Side-chain swaps in a minibinder against the ThaH carrier domain

The target is the carrier domain of polyketide synthase ThaH from Burkholderia thailandensis.

Target sequence: GLVGGLEGEVLALWRETLKVGDIGPTDGFFDAGGDSILAVALAARIEQRFGVTFSATTLFKYACVRDIAGYIASAE

Starting binder, the first template: SDLDEEEAMLKELLRMLKKGRRKVKRMLKEAEKKGADDDIVDYLRKMLRLFDRQIRDPEDALDEVRAKKARS

All structures and binding effects described here are computed, not measured.

Step 1. M9L+F51Y+R53K is predicted to hurt binding badly. In the template, M9 on binder helix 1 rests on target F60, while F51 on helix 2 covers target S36, I37 and V40; binder R53 has no stable partner. The variant cannot be placed reliably. Burying a tyrosine hydroxyl may be costly, but that swap is not tested alone.

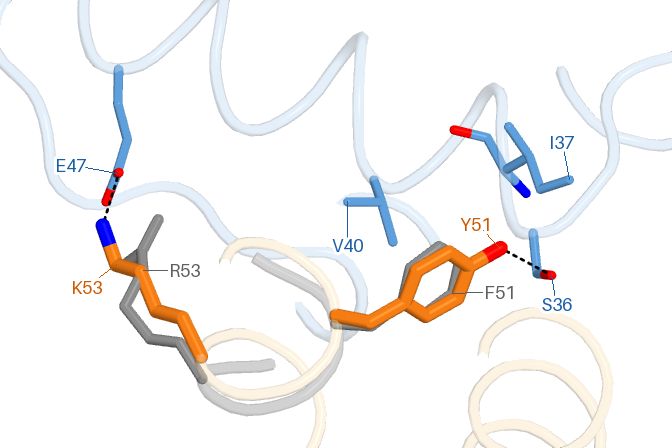
F51Y+R53K near target S36, I37, V40 and E47, with old side chains gray, new ones orange and target residues blue. Dashes in these pictures mark polar contacts in a single prediction; the discussion ignores those that don't recur across predictions.

Step 2. G20Y+L50F+R53V+Q54Y likely disfavors complex formation strongly, and the model finds no dependable binding mode. Template L50 lies against target V40 and A44, and binder Q54 hydrogen-bonds to the backbone of target A56. Rings here, or at binder G20 beside target S36 and I37, may crowd the interface.

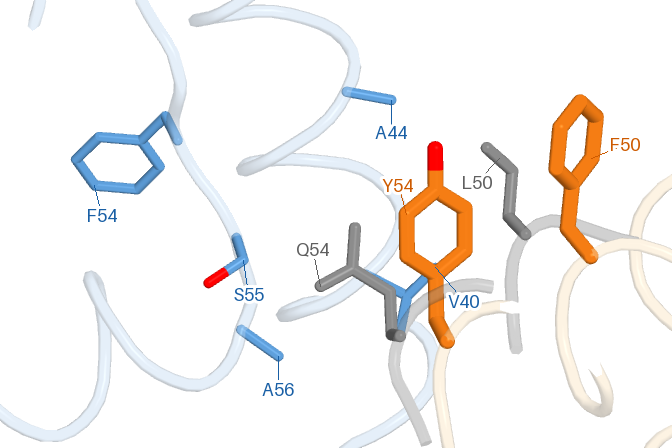
Q54Y+L50F, overlaid on the template's pose, with target V40, A44, S55 and A56.

Step 3. The K23N+F51V+P58E variant is expected to bind far less tightly than the template, and its placement is uncertain. Binder K23 originally leans on target I37, while binder P58 grazes target T57. Valine probably cannot fill the space left by the binder's F51 ring.

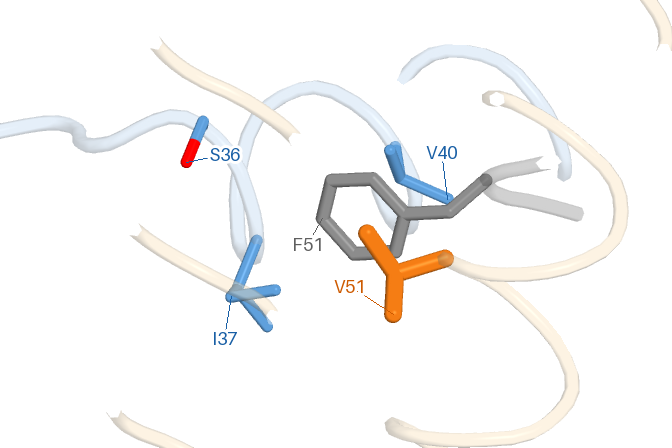
F51V with target S36, I37 and V40.

Step 4. What K23Q+Q54N+D57E produces is much tighter predicted binding. Binder Q23 retains the contact with target I37, and the shorter N54 amide keeps the bond to the target A56 backbone while resting on target V40 and A56. Where binder D57 had no stable partner, E57 hydrogen-bonds to target S55 and lies against target T57. Its extra reach plausibly helps, although the swaps share the credit. This variant becomes the template.

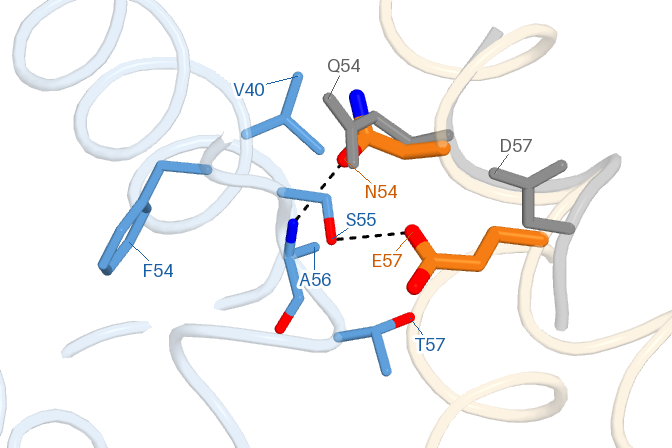
Q54N+D57E with target V40, S55, A56 and T57.

Step 5. M9G+Y43V+M47I+E57T seems to diminish predicted affinity sharply, leaving no reliable complex. Glycine removes the side chain covering target F60, and threonine may be too short to reach target S55. Branched isoleucine may also fit target I37 and V40 less well than the binder's flexible M47.

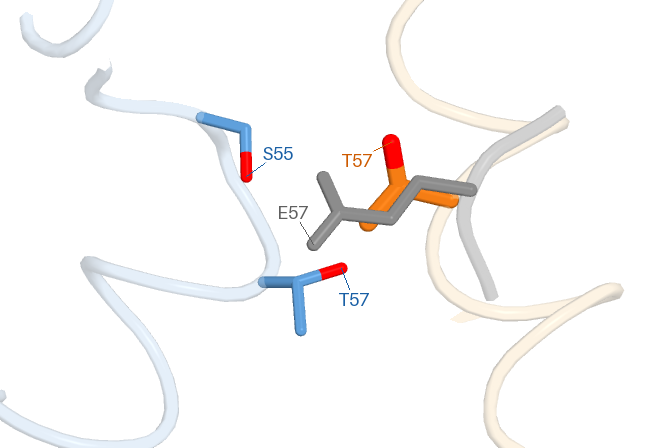
E57T with target S55 and T57.

Step 6. L13Y+M47V+F51N is modelled as very harmful to binding, with no settled docking position. Template L13 contacts target T57 and F60, and binder M47 and F51 share target I37 and V40. Shrinking both helix 2 residues, and making one polar, probably strips away hydrophobic cover.

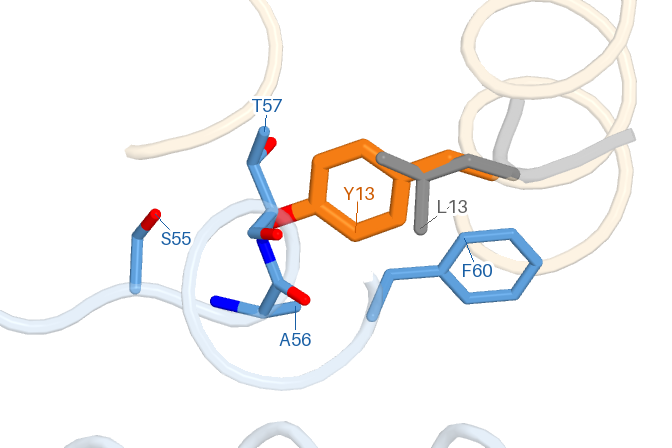
L13Y, overlaid on the template's pose, with target A56, T57 and F60.

Step 7. L10Y+K46R+P58A+A61L likely favors complex formation, according to the model. Two previously unengaged binder positions join the interface: Y10 lies against target K61 and hydrogen-bonds to it, and L61 reaches target T57. Binder R46 and A58 only graze the target. Elsewhere, binder M9 gains target K61, L13 gains target A56, E57 trades packing for a hydrogen bond to target T57, and N54 loses target V40. The broader interface may explain the gain, and the variant becomes the template.

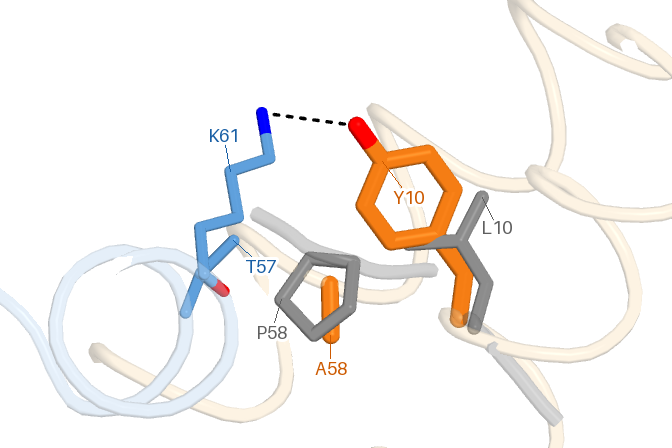
L10Y+P58A with target T57 and K61.

Step 8. The L17W+Q23F+F51Y+E57Q variant is predicted to bind far less tightly than the template, and its contacts cannot be assigned. Binder L17 only brushes target V40 and A56, but that need not mean there is room for tryptophan. The swaps also alter the binder's F51 ring and the E57 carboxylate that bonds to target S55 and T57.

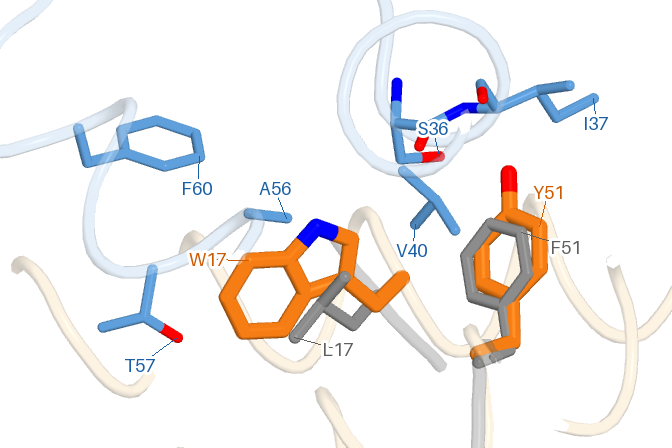
F51Y+L17W with target S36, I37, V40 and A56.

Step 9. What E12Q+M16L+Q23L+R53Y produces is much weaker computed binding. Binder L16 keeps the backbone bond to target S36 and contact with target F60, but loses methionine's packing against target F30 and S36. Binder Y53 gives up the salt bridge that R53 now forms with target E47. These losses appear to outweigh the closer contact of binder Q12 with target F60; binder L23 still meets target I37.

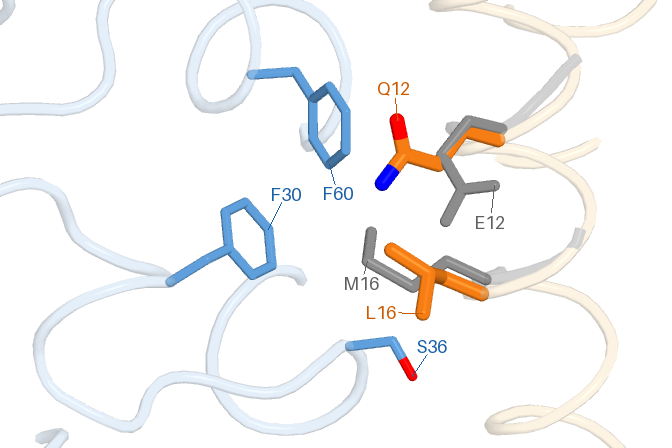
M16L+E12Q with target F30, S36 and F60.

Step 10. Y10L+E12I+D38K+N54H seems to diminish modelled affinity. Binder H54 preserves the bond to target A56 and adds packing against target V40, S55 and A56, while I12 and K38 change no contacts. However, binder L10 loses target K61 and only skims target T57, to which binder E57 no longer bonds. The missing hydrogen bonds may matter more than the added packing.

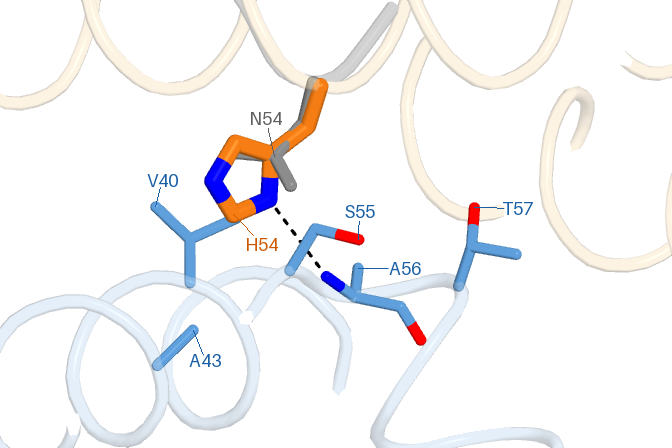
N54H with target V40, S55, A56 and T57.

Step 11. M9E+L17F+F51R+N54I is computed to hurt binding severely, and no trustworthy arrangement emerges. Charges replace hydrophobic binder residues facing target F60, I37 and V40, probably at a desolvation cost. Isoleucine also lacks a side-chain group that could hydrogen-bond to target A56.

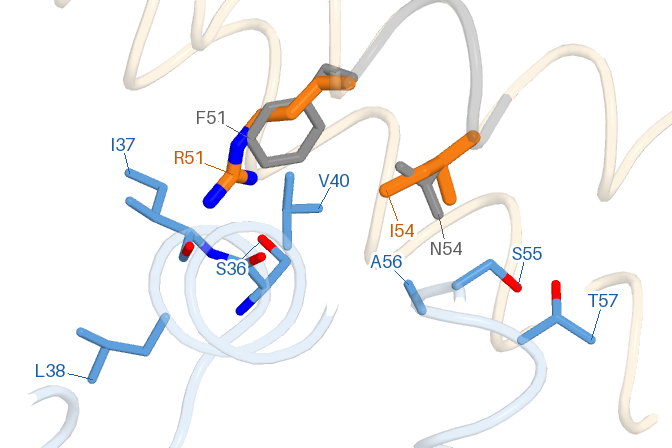
F51R+N54I, overlaid on the template's pose, with target S36, I37, V40 and A56.

Step 12. M9L+V24W+R46L+E57Y likely disfavors complex formation by a wide predicted margin, and the docking is unresolved. In the template, M9 spans target F60 and K61, V24 meets target I37, and E57 bonds to target S55 and T57. Leucine may lack methionine's reach, and the two aromatics may be too bulky.

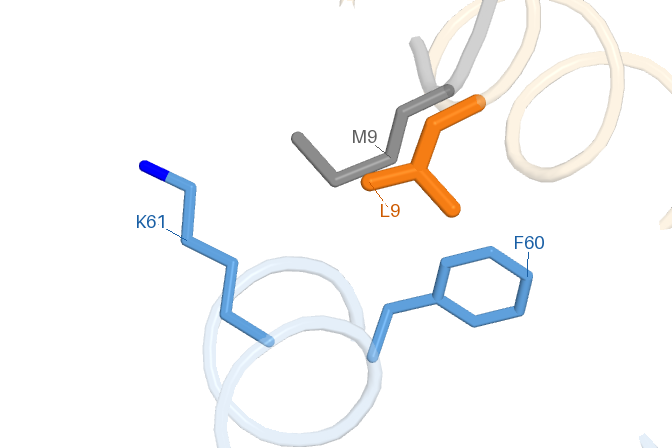
M9L with target F60 and K61.

Step 13. The E12V+M27F+L50S+A58Q variant is expected to bind much less tightly than the template and has no clear orientation. Binder E12, M27 and A58 make only glancing contacts, whereas L50 sits against target V40 and A44. Putting small, polar serine on that nonpolar surface is one plausible cause.

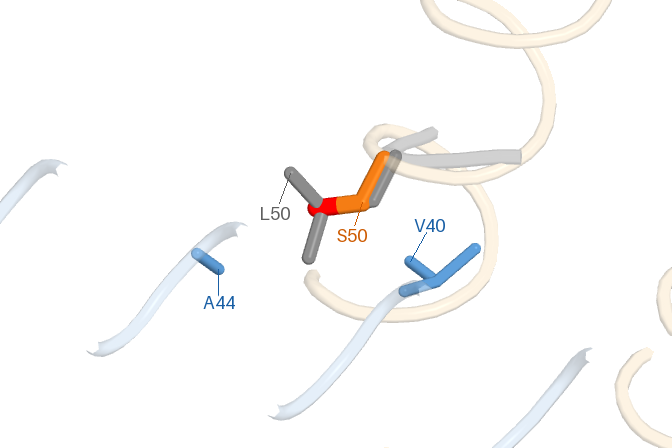
L50S with target V40 and A44.

Step 14. What Y10Q+L17H+F51W+R53W produces is far weaker predicted binding, without a credible bound structure. The swaps replace the binder's partners for target K61 and E47 and enlarge the ring over target S36, I37 and V40. Any of these changes could contribute.

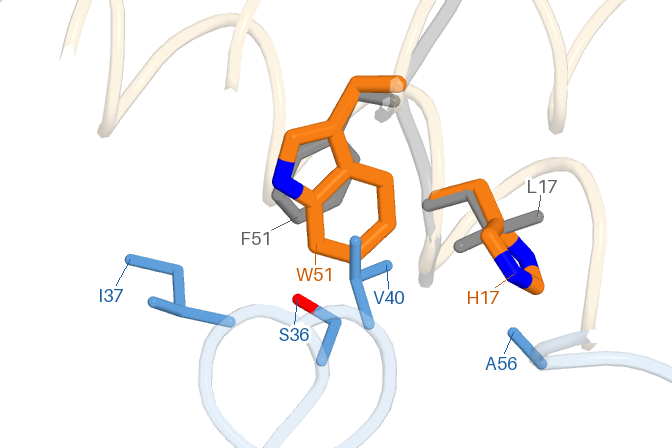
F51W+L17H, overlaid on the template's pose, with target S36, I37, V40 and A56.

Step 15. E12T+K33E+D37P+I40R seems to enhance predicted affinity. Binder T12 skims target F60 just as E12 did. Binder positions 33 (helix 1), 37 (the loop) and 40 (helix 2) have no lasting target contact before or after, so the contacts do not explain the gain. This variant becomes the template.

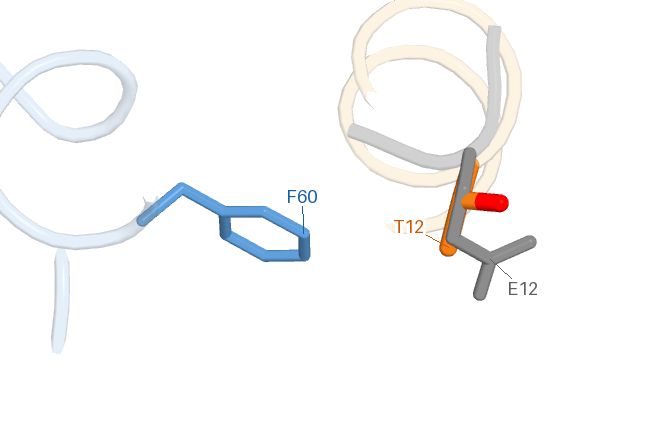
E12T with target F60.

Step 16. L3A+Y10L+M47L+N54Q is predicted to hurt binding greatly. Binder L10 again loses target K61, L47 only brushes target I37 and V40, and position 3 remains unengaged. Binder Q54 keeps the bond to target A56 and adds packing, but E57 loses its bonds to both target S55 and T57. As in step 10, a larger residue 54 accompanies Y10L, so their effects cannot be separated.

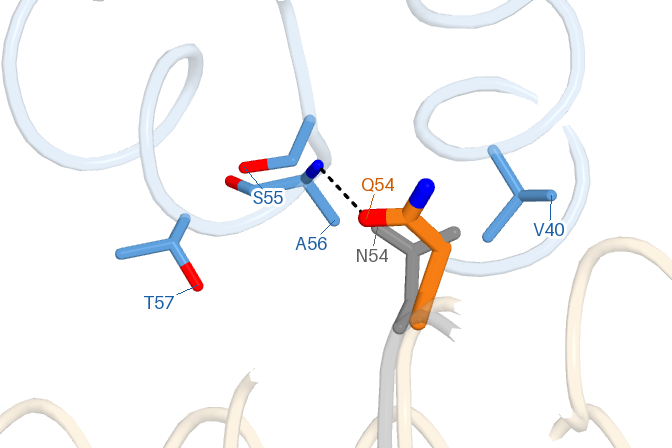
N54Q with target V40, S55, A56 and T57.

The best design is the template from step 15. It carries the swaps of steps 4, 7 and 15, has a confidently modelled interface, and is predicted to bind far better than the starting binder.

Final sequence: SDLDEEEAMYKTLLRMLKKGRRQVKRMLKEAEEKGAPDDRVDYLRRMLRLFDRNIREAEDLLDEVRAKKARS

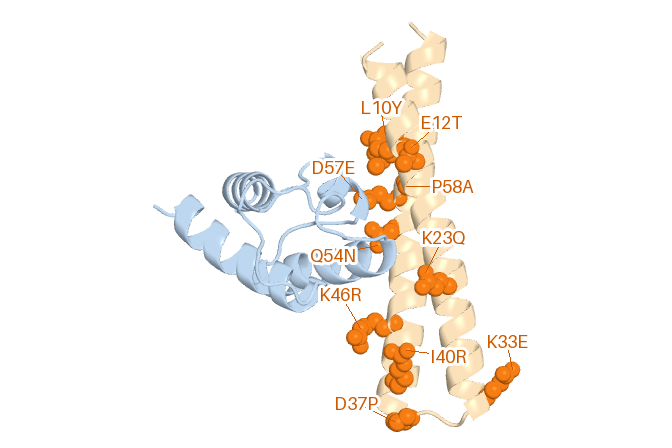
The whole final complex, with the target pale blue, the binder pale orange and side chains that differ from the start as orange spheres.

The predictions favor hydrophobic cover over two target patches, although every preference is inferred from grouped swaps. Binder M47, L50 and F51, flanked by Q23 and V24, cover the surface around target I37, V40 and A44. Binder M9, L13 and M16 surround target F60, with M16 also reaching target F30 and S36.

Around this core, the predictions favor polar groups of suitable length: binder Y10 for target K61, a compact N54 for the target A56 backbone, E57 for target S55 and T57, and R53 for target E47. Binder L61 adds nonpolar contact with target T57. They disfavor variants that put small, polar or charged residues in the hydrophobic core, exchange its methionines for branched side chains, replace binder F51 even with another aromatic, or add several bulky rings at once.